Fitting an antibody to a helix and loop of ZapA

A protein surface that mixes charged, polar and oily side chains poses an awkward problem. A binder gains by shielding the oily groups from water, but every polar group it buries along the way needs a new partner. This site on ZapA, a cell division protein from a Crocinitomicaceae bacterium, spreads such a mixture over helices and a short loop.

The target sequence: METVKVHIAGRDYPLQAPAAQVERIKQAAEQVNKQFEAFKGQFAVEDAVDLLAMTALHFASEDAVHKRELAVDGLNQPSPSAVQHLDDLSKRIQTLLEV

The starting binder, an antibody Fv: VH: QVQLPESGPRLVKPSETLSLTCSVSGESISKRGVYWTWIRQHPGKGLEWIGNINYRGNTDYSPSLKTRLTISIDTSKNQFYLRLNSATAADTAVYYCARITVTRLFENLDARILDVWGQGTTVTVSS VL: DIVMTQSPLSLPVTPGEPASISCRSSQSSPEDRILIFVDWYLQKPGQSPQLLIYLTSHRASGVPDRFSGSGSGTYFTLKISRVEAEDVGVYYCMQKFDGPITFGQGTKVEIK

Predicted structure:
Amino acid sequence: METVKVHIAGRDYPLQAPAAQVERIKQAAEQVNKQFEAFKGQFAVEDAVDLLAMTALHFASEDAVHKRELAVDGLNQPSPSAVQHLDDLSKRIQTLLEV
Amino acid sequence: QVQLPESGPRLVKPSETLSLTCSVSGESISKRGVYWTWIRQHPGKGLEWIGNINYRGNTDYSPSLKTRLTISIDTSKNQFYLRLNSATAADTAVYYCARITVTRLFENLDARILDVWGQGTTVTVSS
Amino acid sequence: DIVMTQSPLSLPVTPGEPASISCRSSQSSPEDRILIFVDWYLQKPGQSPQLLIYLTSHRASGVPDRFSGSGSGTYFTLKISRVEAEDVGVYYCMQKFDGPITFGQGTKVEIK
């Protein structure tokens, strides 16, 4: 077990992980932080919890699409277009901010 | 109409400080949600972001320039400034000030857009 | 560091022709699922850049509907359905994160 420090949304988090998983965890944290920073740069959203919620919804949505493509012969399942994905995510972002 | 005229010396000697002023007209520099931006364009090359500042003085700097760079703001004069120390010939460029503002995308969601640019001022670093 | 790569770098056109410019972000492989958005700018000869498209596909106010933007992942396209003489200049794609802004190297559109 090793201590891994990751940086997300301006904070450092010490995590315990087996040595074999350290690099995967660092890469995952880097992707989360990249998406957080992309949303923060694009949208006038100040709350880090809201930005992290948007980030989590995006990756969870991408996981569902990716799993569907793997579960069927991928050539027979249409991928979302960039326009549809942008529109869908924008609606999900709007729903999150209507509190 | 919002306008962002740039001003300052057109010739800077090597090792000296490059200093520019952006005078904001047509709106308050203290407008909420706005970042005031410096961008430059090298001869025969594309655009390079330098840095941002908001009315509270919060700055973001290009990593490649950060050690030489200071951006500052004076809300009473409606101006923001660029200082780039230890100038070299590589700093020769057209310098633009610009505005990042918000535009309504959906109900309760605004997007940030870089929408207004100054006319640009040419600065030459040469002995 | 993120690089935005445009293609082509030079695009001679005849008025009335369609035109297409692409922009690719270097930030990730296809397996990276980072959602980014690009803005497009036109710098007409002797002028400052002006915003054409934001959030990949939204036309800025006053921009003619012959301009359209699309894309997803790391690959983005600006299309002009019928080029006019006033459309000449250098086109730049741009992306932004919290703080950093990155431009493509530009595509010069000119009349043949």

Binder residues carry H: or L: for the heavy or light chain, and target residues have no prefix. Numbering is sequential along each chain. Every structure and effect on binding here comes from computation, not experiment.

At the start, the binder's CDR-H3 lies against the target segment from Q42 to A44, while CDR-L1 and CDR-L3 follow the helix leading into it. Each variant is made from the best design so far, the working design, and compared with it.

The binder with H:R112H, L:R33S and L:T56I is predicted to bind far more weakly than the starting design. H:R112, in CDR-H3, had hydrogen bonded to the backbone of K40, Q42 and F43. L:R33, in CDR-L1, had reached H58, E62 and H66, while L:T56 had no steady contact. The variant yields no reliable pose, so its contacts cannot explain the loss, and the starting design stays.

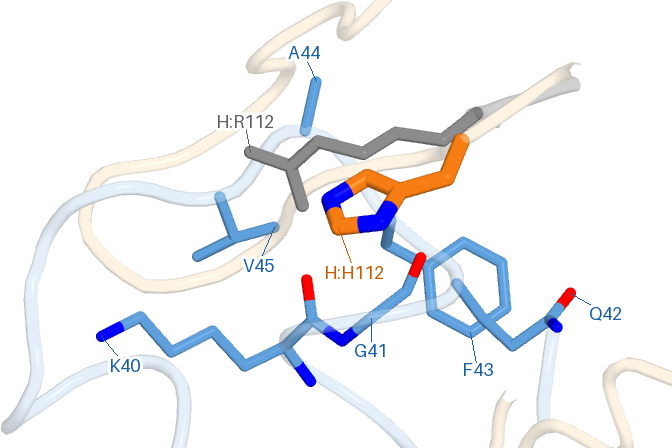
H:R112H near target residues K40 to V45, overlaid on the earlier design's pose, with the old side chain gray, the new one orange and the target's residues blue. Throughout, dashed lines are the polar contacts of just the one model drawn; the description keeps to bonds found in a majority of the models.

With L:L55V and L:P100L, predicted binding improves. In CDR-L2, the leucine at L:55 touched F43, and the shorter, branched valine meets both F43 and Q42. L:100 makes no steady contact before or after. Meanwhile CDR-H3 gains packing on A44 and F43, and H:N108 hydrogen bonds to Q94. A snugger fit around F43 is a plausible reason, though the mutations are not tested apart. Both enter the working design.

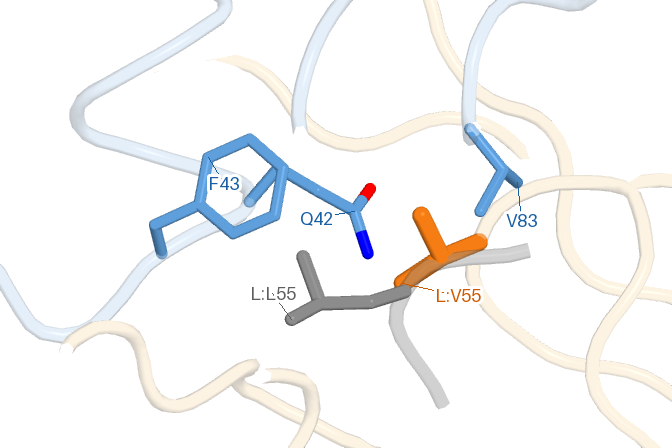
L:L55V beside target residues Q42, F43 and V83.

For H:L109F, L:I36Y and L:V55A, the computed verdict is much worse binding. The phenylalanine at H:109 keeps F43 and trades L86 for V45, M54, S90 and I93. L:Y36 only grazes the target, as the isoleucine did. Alanine at L:55 loses F43, and the backbone hydrogen bond from L:D98 to E37 disappears. The larger ring may gain its neighbors at the expense of the fit elsewhere.

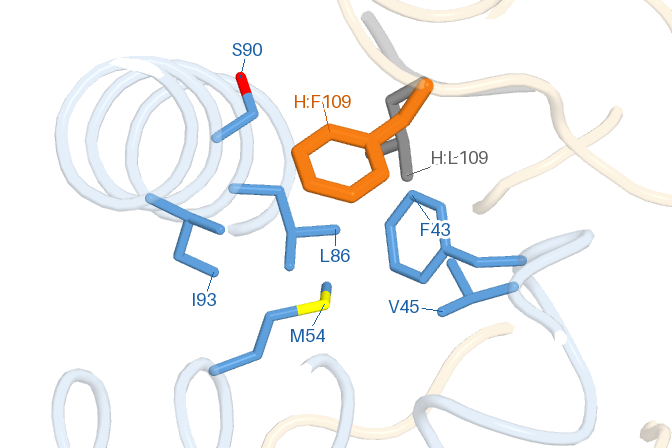
H:L109F among target residues F43, V45, M54, L86, S90 and I93.

The thing to know about H:F106W with H:A111T is that the pair weakens the predicted interaction. Tryptophan still lies on L86 and D87, exchanging V83 for S90. Threonine hydrogen bonds to Q42 and packs on F43, where alanine hardly reached. However, H:R112 stops packing on Q42 and L:V55 leaves F43, so the new contacts may simply displace useful old ones.

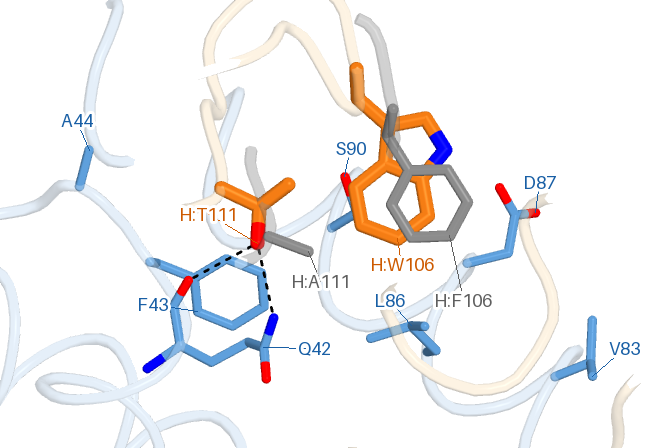
H:F106W and H:A111T with target residues Q42 to A44, V83, L86, D87 and S90.

If H:F106M, L:D39S and L:S57Y are made, the binder is expected to bind far worse. The flexible methionine sits against L96 to V99, away from the phenylalanine's patch around L86. L:S39 gives up the aspartate's faint touch on Q42, and L:Y57 packs on Q94, which loses its hydrogen bond from H:N108. L:F37 also leaves L86, suggesting a changed fit along this whole helix.

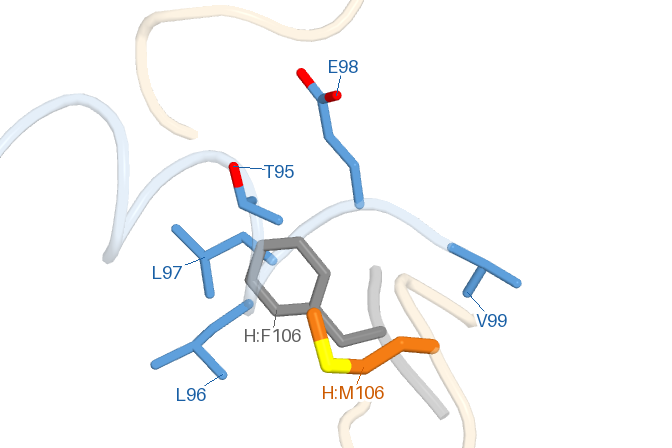
H:F106M near target residues T95 to V99, with the old binder overlaid on the new pose.

With H:D110T and L:F37E in place, the modelled binding is again much worse. Threonine preserves the backbone hydrogen bond between H:110 and A44. In CDR-L1, however, the ring of L:F37 had packed on F39, Q42, F43 and L86, and glutamate retains only Q42. Putting a charge in such oily surroundings is the likelier cost, although the two mutations are not separated.

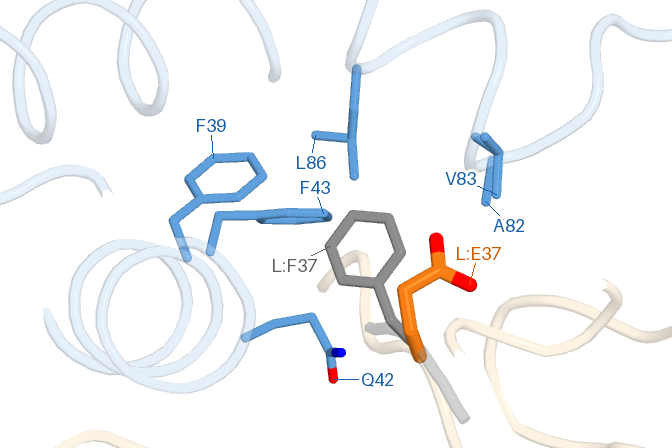
L:F37E with target residues including F39, Q42, F43 and L86.

The binder with H:N108G, L:I34V and L:D98G is predicted to be stronger than the working design. Glycine at H:108 gives up Q94. Valine at L:34 keeps Q31 and Q35, swapping F59 for K34. Glycine at L:98, in CDR-L3, loses a salt bridge with K40 but keeps its backbone hydrogen bond to E37, and no longer presses an acid against that acid. Elsewhere, L:D32 gains a salt bridge with K34 and L:D39 a hydrogen bond to Q42. Smaller side chains may let the loops settle better, and all three mutations carry forward.

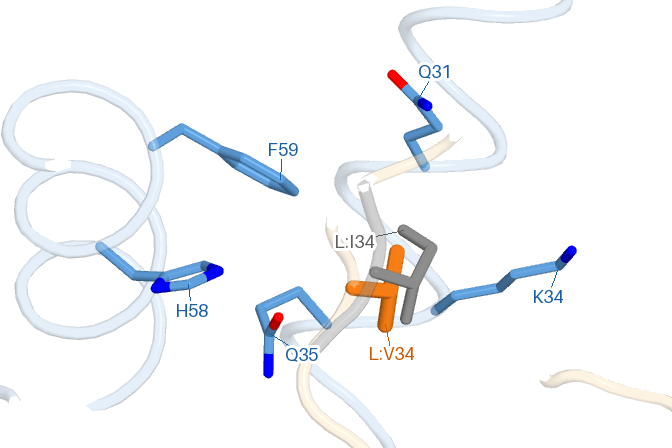
L:I34V beside target residues Q31, K34, Q35, H58 and F59.

With H:D110N and L:G98N, predicted binding deteriorates. Both positions keep their backbone hydrogen bonds, to A44 and E37 respectively, and L:N98 adds a further bond to E37 and packing on K40. The visible loss is a salt bridge that H:R112 makes with E46 in the working design. The contacts at the mutated positions do not themselves explain the decline.

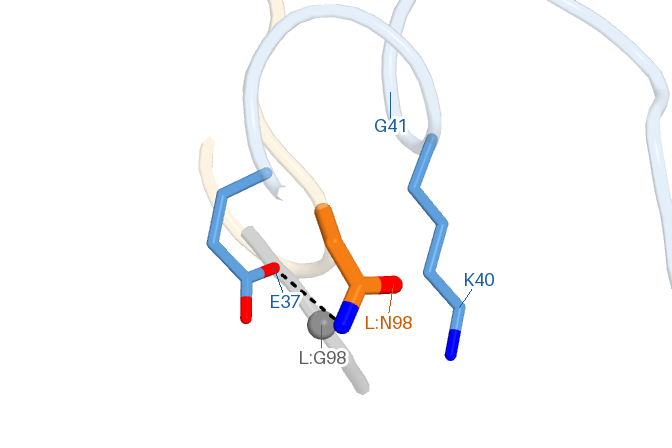
L:G98N beside target residues E37, K40 and G41.

The computed verdict on H:L109I, L:S57N and L:H58M is weaker binding. Isoleucine keeps F43 and adds M54. In CDR-L2, L:S57 and L:H58 had hydrogen bonded to the backbone of E98 and V99, at the target's C-terminal end. The asparagine now packs on V83, and the methionine only brushes it. Losing those bonds, along with the E46 salt bridge, probably outweighs the added packing.

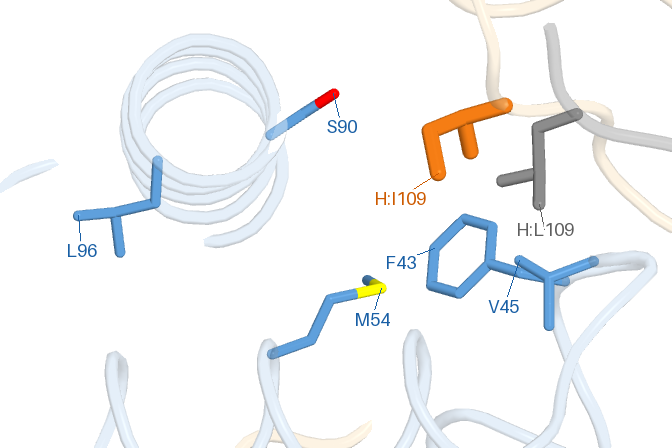
H:L109I among target residues F43, V45, M54, S90 and L96.

Together, L:D32S, L:V55I and L:F97L weaken the predicted interaction. Serine abandons the aspartate's salt bridge with K34 and its contacts with Q31. Isoleucine at L:55 touches Q42 and F43 just as valine does, while leucine at L:97 keeps E37 and trades K34 for A38. Two of the mutations thus withdraw from K34, which suggests that this lysine is worth engaging.

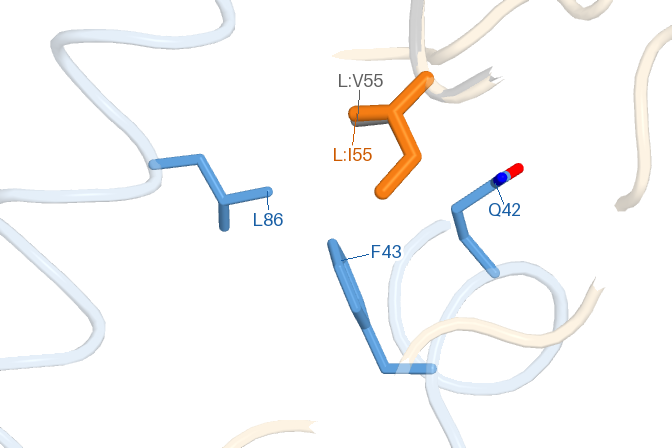
L:V55I with target residues Q42, F43 and L86, the old binder overlaid on the new pose.

If H:F106S, L:F37V and L:F97W are made, the binder is expected to bind worse. H:F106 rests on T95, L96 and V99 in the working design, and serine finds no steady partner. Valine at L:37 keeps Q42 and touches L86 but loses F39, F43 and L97. Tryptophan at L:97 shifts from K34 toward A38. The lost hydrophobic cover is a reasonable explanation.

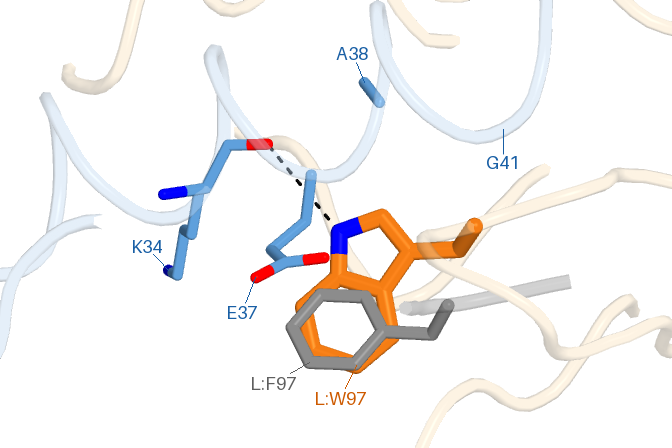
L:F97W beside target residues K34, E37, A38 and G41.

With H:D110S and L:G98D in place, the modelled binding is far worse. Serine maintains the backbone bond to A44, but the restored aspartate at L:98 sits close to the like charge of E37 and loses the backbone bond there. Its earlier salt bridge with K40 does not return, and the one between H:R112 and E46 goes too. Repulsion plausibly contributes, though H:D110S may share the responsibility.

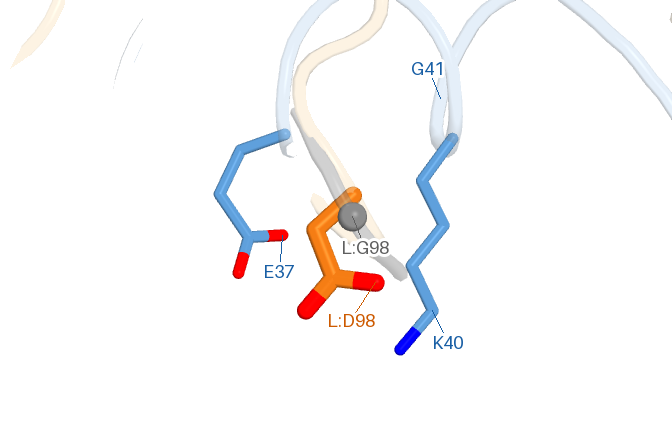
L:G98D beside target residues E37, K40 and G41.

The binder with H:A111T and L:K96Y is predicted to be comparable to the working design. Threonine again hydrogen bonds to Q42 and packs on F43. Tyrosine at L:96 covers G41 and Q42 as lysine did, but without the hydrogen bond to Q42, and L:D39 loses its bond there as well. Q42 appears to exchange partners for no net gain, and neither mutation is kept.

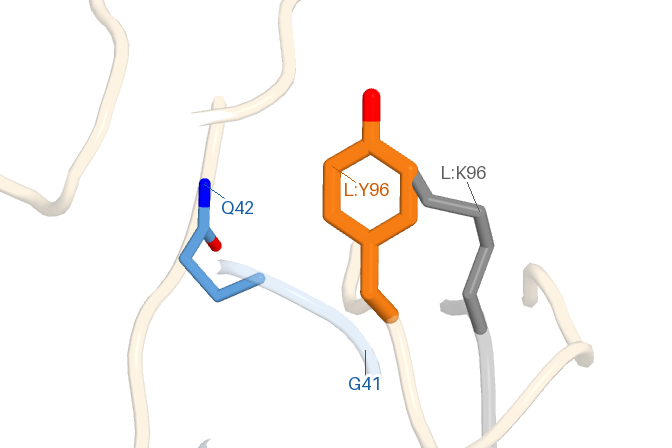
L:K96Y beside target residues G41 and Q42.

With H:F106T, L:F37P and L:H58R, predicted binding declines. Threonine leaves T95, L96 and V99 and only grazes S90. Proline retains just Q42 from the broad footprint of L:F37. Arginine at L:58 exchanges its hold on V99 for a salt bridge with D87, which apparently cannot make up for the missing aromatic packing.

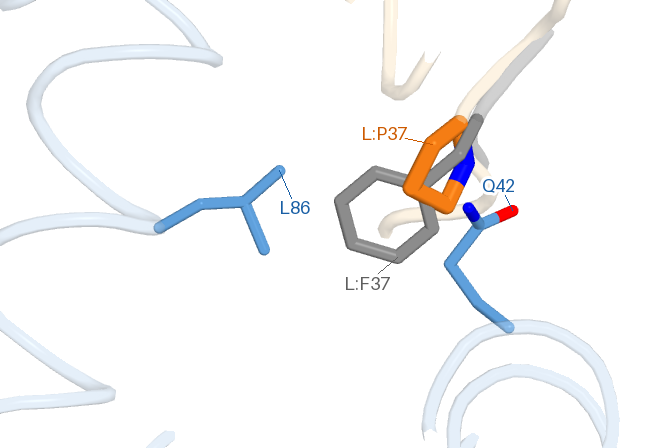
L:F37P with target residues Q42 and L86, the old binder overlaid on the new pose.

For H:F106S, L:L35F and L:F97S, the computed verdict is worse binding. Serine at H:106 again makes no steady contact. Phenylalanine at L:35 keeps the backbone's hydrogen bond to Q35 and the packing on H58, trading L97 for A82 and H85. Serine at L:97 touches only A38, leaving K34 and E37. One added ring does not seem to replace those removed elsewhere.

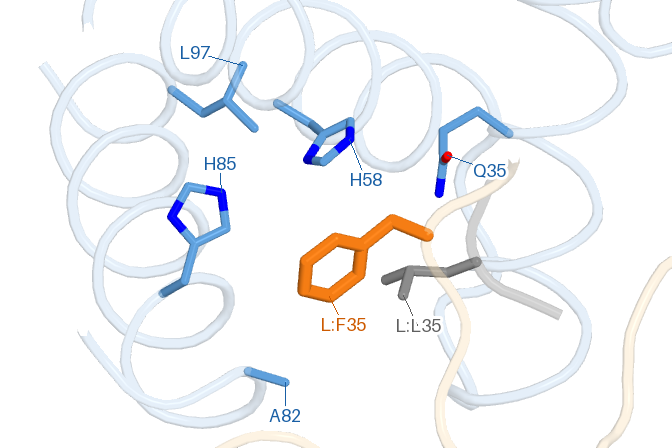
L:L35F among target residues Q35, H58, A82, H85 and L97.

Taken together, H:F106I, H:R112Y and L:V34Q leave the predicted interaction about the same. Isoleucine packs on D87 and S90 in place of the C-terminal patch. Tyrosine keeps the backbone bond to Q42 and the packing on F43 and A44, but loses the E46 salt bridge. Glutamine adds hydrogen bonds to the backbone of Q31 and Q35. Gains may offset losses, so neither H:F106 nor H:R112 looks indispensable. The working design stays.

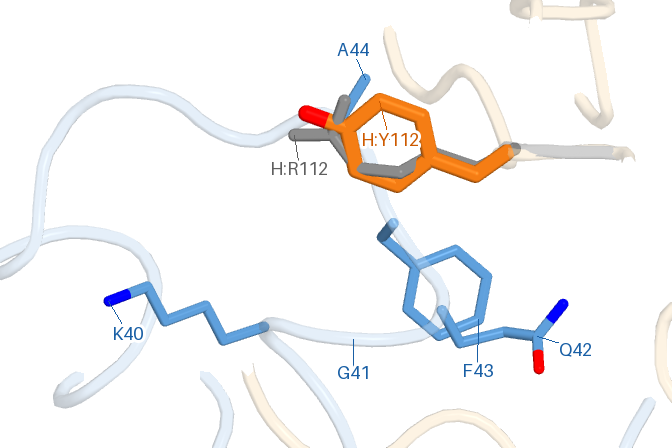
H:R112Y with target residues K40 to A44, the old binder overlaid on the new pose.

The best design overall carries H:N108G, L:I34V, L:L55V, L:D98G and L:P100L. It is predicted to bind far better than the start, with moderate confidence in the modelled interface.

Its sequence: VH: QVQLPESGPRLVKPSETLSLTCSVSGESISKRGVYWTWIRQHPGKGLEWIGNINYRGNTDYSPSLKTRLTISIDTSKNQFYLRLNSATAADTAVYYCARITVTRLFEGLDARILDVWGQGTTVTVSS VL: DIVMTQSPLSLPVTPGEPASISCRSSQSSPEDRVLIFVDWYLQKPGQSPQLLIYVTSHRASGVPDRFSGSGSGTYFTLKISRVEAEDVGVYYCMQKFGGLITFGQGTKVEIK

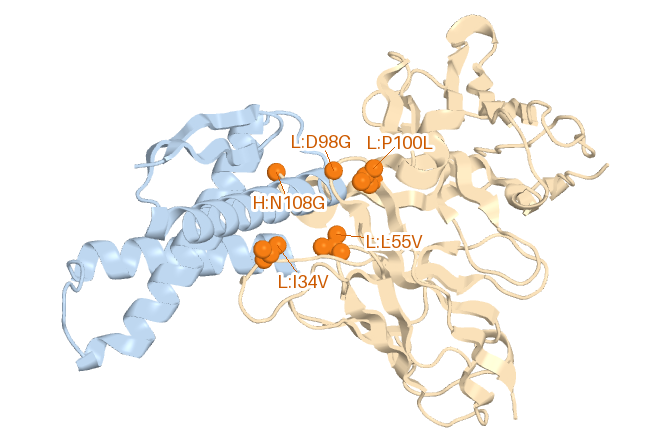
The whole final complex, with the target pale blue, the binder pale orange and the side chains that differ from the start as orange spheres.

The predictions favor a binder that surrounds the target's Q42 and F43. That means an aromatic ring at L:37, valine at L:55 and leucine at H:109, with L:D39 and L:K96 supplying hydrogen bonds to Q42. Backbone bonds from H:110 to A44 and H:112 to Q42 run alongside. Aspartate is preferred at H:110, for reasons the contacts leave unclear, and a large side chain such as arginine or tyrosine suits H:112.

Along the preceding helix, the favored arrangement has an acid at L:32 for K34, phenylalanine at L:97 and glycine at L:98 against E37. Toward the target's C-terminus, it has a hydrophobic residue such as phenylalanine or isoleucine at H:106, and hydrogen bonding side chains at L:57 and L:58.

The predictions argue against an acid next to E37, a charged or small residue at L:37, and a small polar one at H:106. All of these preferences are inferred from mutations made in combination. Extra bulk or an extra hydrogen bond is no sure gain on this target, since in these models it often comes at the cost of a neighboring contact.